# Designing an antibody against a bacterial RES domain-containing protein

The target is a bacterial RES domain-containing protein, or possibly one domain of it.

Target sequence: MNSSQHVYEIRPRKDRRGVDLISDALPFGRLWYVEPNAISNAVGYAKFRSRSHDAVIRIYDEAANVIETHEHAGDFREW

The site spans a loop carrying P27 and F28, a strand from L31 to Y33 followed by V34, and a helix presenting Y45, F48 and R49, with R51 just beyond. It offers aromatic and aliphatic surface bordered by arginines.

The binder is an antibody Fv with a heavy chain (HC) and a light chain (LC).

Starting design: VH: EVQLVESGGGLVKPGGSLKLSCAASGFTFSYYYMSWVRQTPEKRLEWVAMISPDGGDKYYPDSVKGRFTISRDNAKNTLYLQMSSLRSEDTAMYYCARLNPFLFLDYWGQGTLVTVSS VL: DIQMTQSPASQSASLGESVTITCLASQTIDEFLAWYQQKPGKSPQLLIYAANNLQDGVPSRFSGSGSGTKFSFKISSLQAEDFVSYYCQQAGQLPWTFGGGTKLEIK

Binder residues are marked HC or LC, and all others belong to the target. Numbering runs sequentially along each chain. All structures and effects here are computed predictions, plausible but untested by experiment. Each mutant is made from and compared with the incumbent, the best design so far.

## The helix and strand contacts

The first mutant changes F to D at LC position 32 and A to Q at LC position 91. LC F32 rests against F48 and R49, while LC A91 grazes R49. The predicted effect is neutral, so the starting design stays. LC D32 forms a salt bridge with R49, nearby residues gain hydrogen bonds, and LC Y49 replaces HC F104 against F48. These gains may offset the lost aromatic packing.

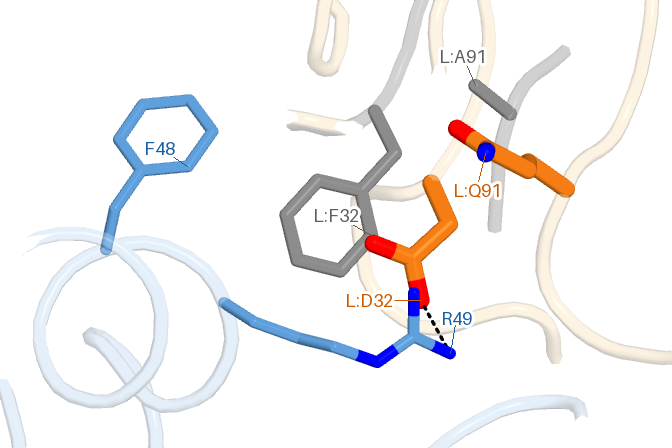
F to D at LC position 32 and A to Q at LC position 91 near F48 and R49, with old side chains gray, new ones orange and target residues blue. Each close-up shows one of several predicted models, with close polar atoms joined by dashes; a bond that most other predictions lack is treated as absent in the text.

Next come P to L at HC position 101 and L to Y at LC position 94. The proline's backbone hydrogen-bonds to target Y33, and the leucine lies against F28. The prediction hardly moves, and neither change is kept. HC L101 retains the bond and adds packing on Y33. LC Y94 still meets F28, but HC L103 no longer does, suggesting an even trade.

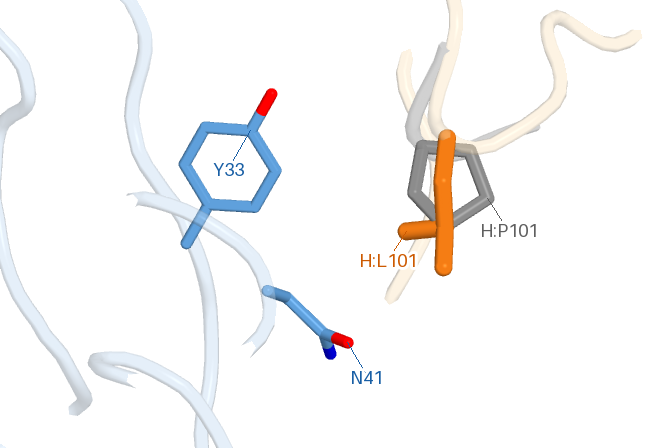
P to L at HC position 101, beside target Y33 and N41.

The third mutant changes D to A at HC position 54 and G to N at LC position 92. HC D54 forms a salt bridge with R13 and touches W32, and the LC G92 backbone bonds to R49. Again the predicted effect is neutral and the incumbent stands. Alanine gives up the bridge and LC D30 loses a bond to H53, while LC N92 adds one to R49. The bridge seems either dispensable or compensated.

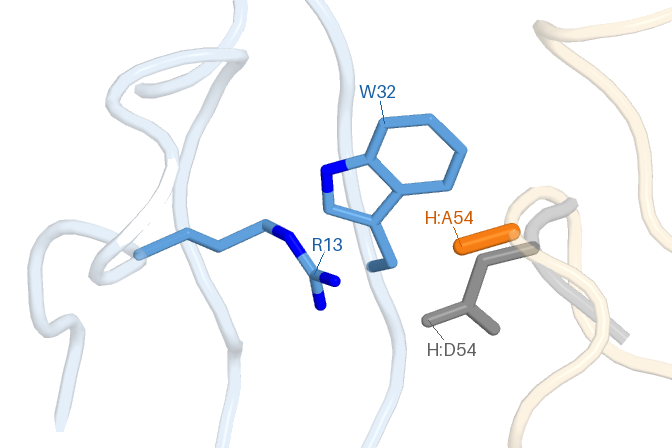
D to A at HC position 54, with R13 and W32.

The fourth pairs P to L at HC position 53, where proline contacts W32 and V34, with G to I at LC position 92, whose backbone bonds to R49. The predicted effect is positive, making this the incumbent. HC L53 packs only on W32, LC I92 keeps the backbone bond, and the HC D54 bridge to R13 disappears. These contacts do not explain the gain.

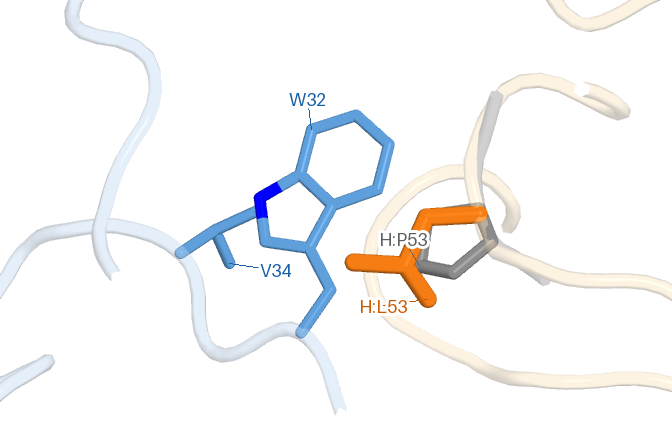
P to L at HC position 53, with W32 and V34.

## The heavy chain along the strand

The following mutant changes Y to F at HC position 31 and L to W at HC position 103. The tyrosine touches V34, and the leucine sits among target P27, F28, L31 and Y45. With a negative predicted effect, the pair is dropped. HC F31 still touches V34. HC W103 bonds to target Y33 but leaves P27, and HC Y33 loses its packing on target F28 and L31. The bulky indole may displace its neighbours.

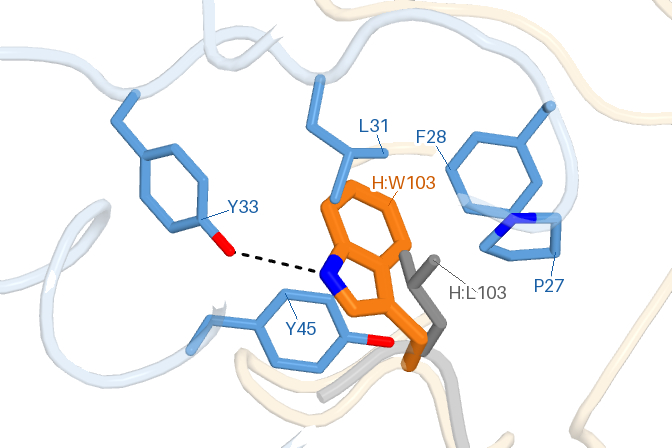
L to W at HC position 103, among target P27, F28, L31, Y33 and Y45.

Another combines Y to L at HC position 31 with L to H at HC position 53, replacing residues that touch V34 and W32 respectively. Its predicted effect is negative, and the incumbent holds. Both contacts persist, leaving the cause unclear, though polar histidine may suit W32 less well than leucine.

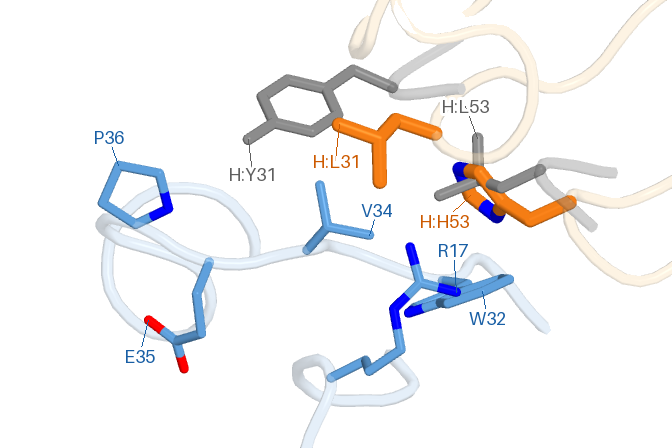
L to H at HC position 53 and Y to L at HC position 31, near W32, V34, E35 and P36.

## The arginines and the helix face

The seventh mutant changes D to E at HC position 57 and E to K at LC position 31. HC D57 skims R30, and LC E31 forms a salt bridge with R51 in the incumbent. The predicted effect is positive, and both changes carry forward. HC E57 remains marginal, while LC K31 lies against R51 despite their like charges. However, LC D30 now pairs with R51 and bonds to S52 instead of H53, and LC W96 reaches P27. This rearrangement may outweigh the repulsion.

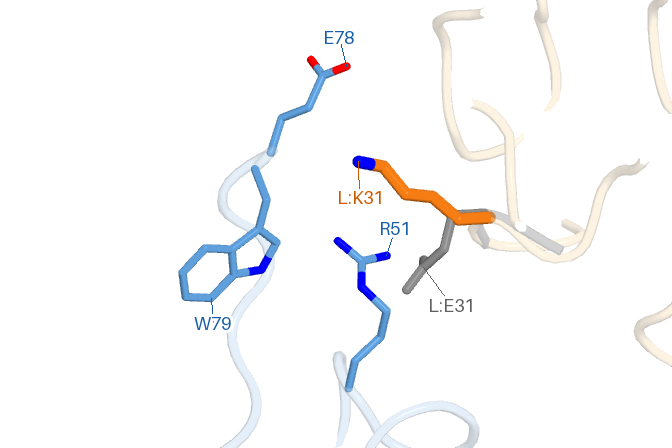
E to K at LC position 31 with R51, E78 and W79, the old binder overlaid on the new pose.

Then come F to Y at HC position 102 and F to G at HC position 104. HC F102 covers G44, Y45 and F48, and HC F104 also touches F48. The predicted effect is strongly negative, and neither is kept. The complex cannot be placed reliably, so its contacts are unknown. A buried hydroxyl, a lost ring or a more flexible loop could each be responsible.

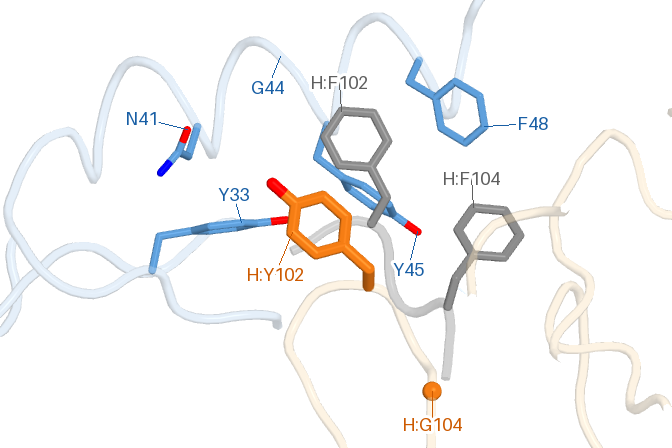
F to Y at HC position 102 and F to G at HC position 104, with target Y33, N41, G44, Y45 and F48.

The ninth mutant changes I to F at LC position 92 and Q to N at LC position 93. The isoleucine bonds to R49 through its backbone, and the glutamine only brushes P27. A positive predicted effect makes this the new incumbent. LC F92 keeps the bond and packs against R49, while LC N93 hydrogen-bonds to the same arginine. Arginine accommodates both aromatic faces and polar acceptors, so either change may help.

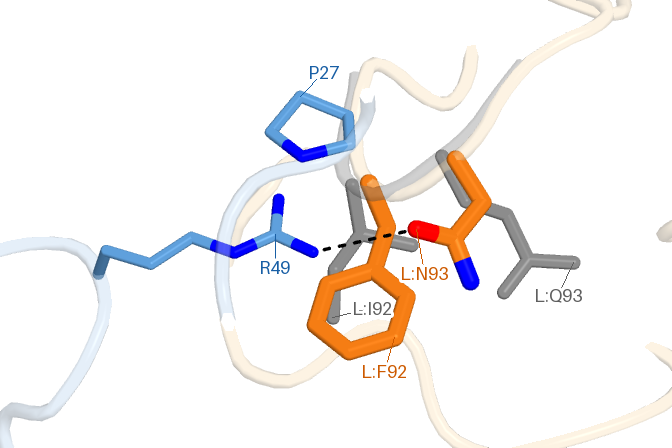
I to F at LC position 92 and Q to N at LC position 93, with P27 and R49.

## Around W32 and Y45

The next mutant changes L to Y at HC position 53 and F to Y at LC position 32. The leucine rests on W32, and the phenylalanine on Y45, F48 and R49. Here the predicted effect is strongly negative, so the incumbent remains. Yet HC Y53 spreads across target W32, Y33 and V34, and both tyrosines bond to the target backbone. The contacts do not explain the loss, although stripping water from hydroxyls can cost more than new bonds repay.

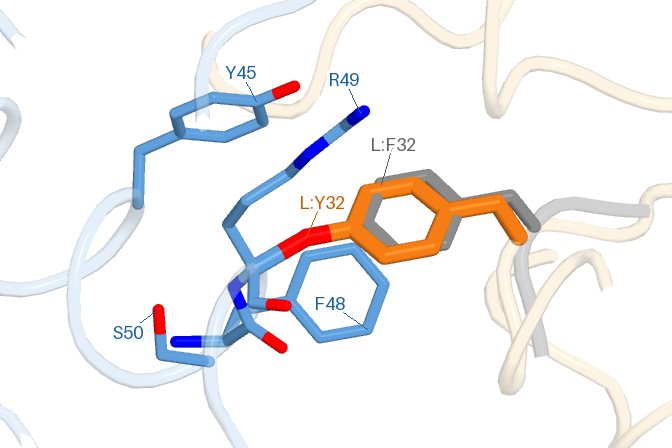
F to Y at LC position 32, with Y45, F48, R49 and S50.

L to F at HC position 53 now accompanies P to L at HC position 101. The old leucine contacts W32, and the proline's backbone bonds to target Y33. This pair is discarded after a strongly negative predicted effect. HC F53 stays on W32, while HC L101 touches Y33 and N41 but loses the backbone bond. HC L101 is tolerated in the second mutant, so suspicion falls on HC F53 or on the changed surroundings.

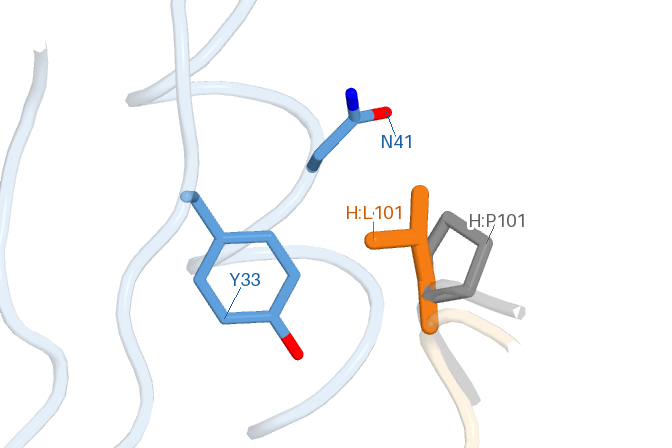
P to L at HC position 101, with target Y33 and N41.

The twelfth mutant changes S to N at HC position 52 and F to L at HC position 102. The serine has no consistent target contact, and the phenylalanine covers G44, Y45 and F48. The predicted effect is strongly positive, and both changes join the incumbent. HC N52 just reaches W32, and HC L102 keeps Y45 and F48 while leaving G44. Leucine may fit the helix more comfortably, or asparagine may steady its own loop. Their contributions cannot be separated.

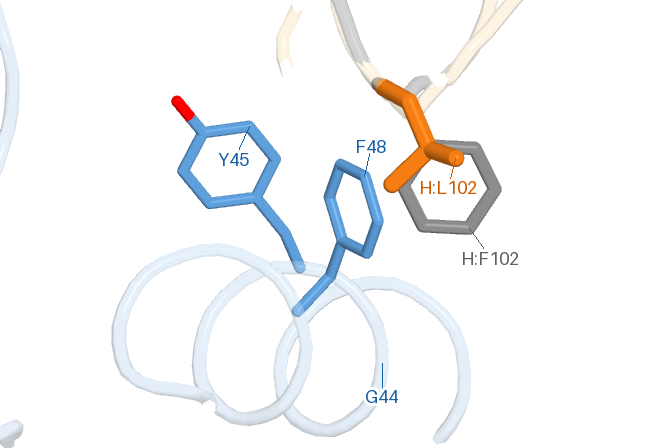
F to L at HC position 102, against G44, Y45 and F48.

## The hydrophobic surface from F28 to F48

Next are L to I at HC position 103 and L to F at LC position 94. Both leucines touch F28, and HC L103 also meets target L31 and Y45. The predicted effect is neutral, and the incumbent is retained. HC I103 keeps the same partners, LC F94 adds P27, and HC E57 bonds to the backbone of G29 and R30. Meanwhile LC W96 loses P27 and F28, and HC Y33 loses F28, which may cancel the gains.

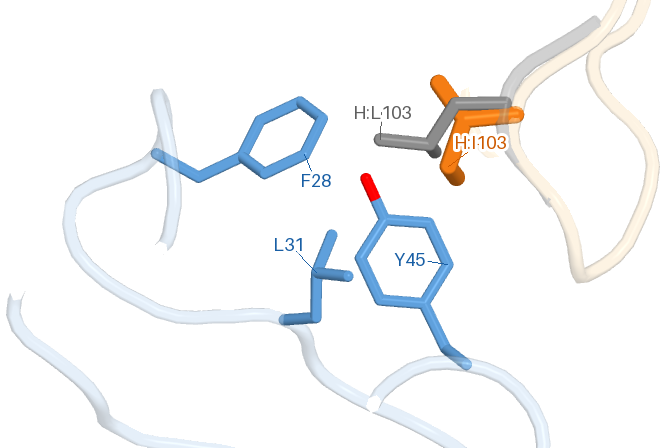
L to I at HC position 103, among target F28, L31 and Y45.

A related mutant couples L to F at LC position 94, beside F28, with L to M at HC position 105, which lacks stable target contact. The prediction is essentially unchanged, and neither is adopted. HC M105 finds no steady partner, and LC F94 again covers P27 and F28 as LC W96 and HC Y33 lose contacts there. The ring appears mainly to redistribute packing.

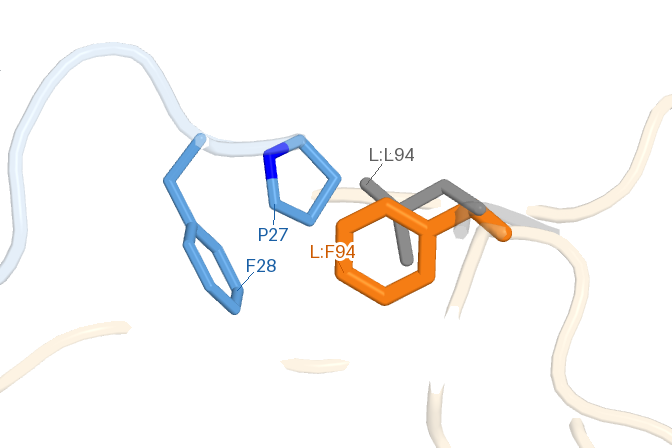
L to F at LC position 94, with P27 and F28.

The fifteenth mutant changes L to T at both HC position 53 and HC position 102. The former leucine touches W32, the latter Y45 and F48. The predicted effect is strongly negative, and both leucines stay. HC T53 shifts from W32 to V34, while HC T102 keeps its helix partners. Short, polar threonine probably covers one or both aromatic patches poorly.

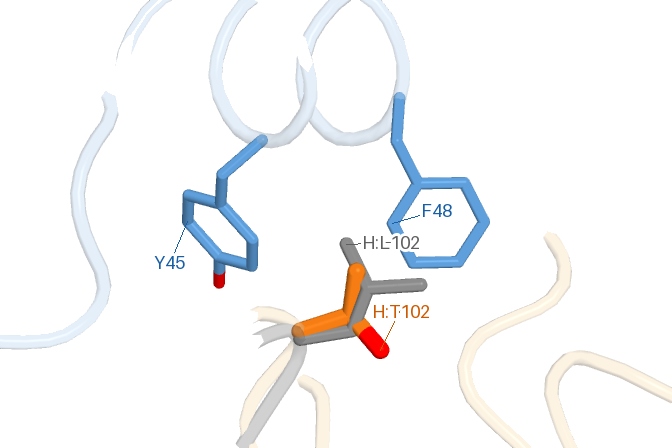
L to T at HC position 102, with Y45 and F48.

## The interface as a whole

The best design is the twelfth mutant, whose predicted effect relative to the start is strongly positive. It carries the new HC residues N52, L53, E57 and L102, and the new LC residues K31, F92 and N93.

Final design: VH: EVQLVESGGGLVKPGGSLKLSCAASGFTFSYYYMSWVRQTPEKRLEWVAMINLDGGEKYYPDSVKGRFTISRDNAKNTLYLQMSSLRSEDTAMYYCARLNPLLFLDYWGQGTLVTVSS VL: DIQMTQSPASQSASLGESVTITCLASQTIDKFLAWYQQKPGKSPQLLIYAANNLQDGVPSRFSGSGSGTKFSFKISSLQAEDFVSYYCQQAFNLPWTFGGGTKLEIK

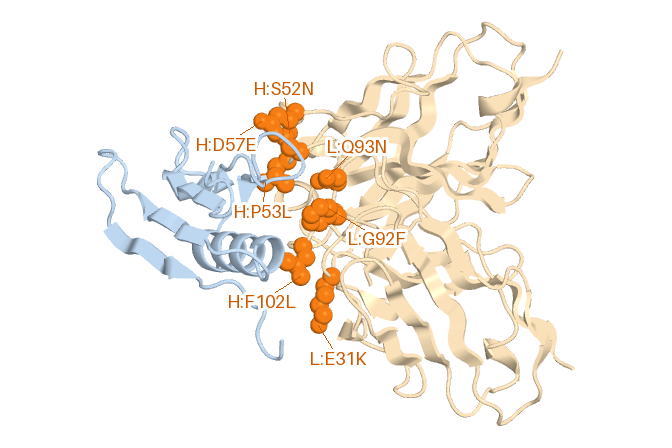
The final complex, with the target pale blue, the binder pale orange and side chains that differ from the start as orange spheres.

The predictions favor medium-sized aliphatic side chains on this target's aromatic surface: HC L53 on W32, HC L102 on Y45 and F48, and leucine or isoleucine at HC position 103 among target F28, L31 and Y45. HC Y33 and the HC P101 backbone hydrogen-bond to the strand, while HC M50, HC Y59, LC L94 and LC W96 surround F28. At the arginines, the favored arrangement has LC F32, LC F92 and polar LC N93 around R49, with acidic LC D30 at R51.

Because the changes come in pairs, these preferences remain inferences. The predictions argue against aromatic or polar replacements at HC position 53, hydroxyl-bearing residues at HC position 102, tryptophan at HC position 103 and possibly glycine at HC position 104. They appear to reward well-fitted hydrophobic packing more reliably than extra hydrogen bonds.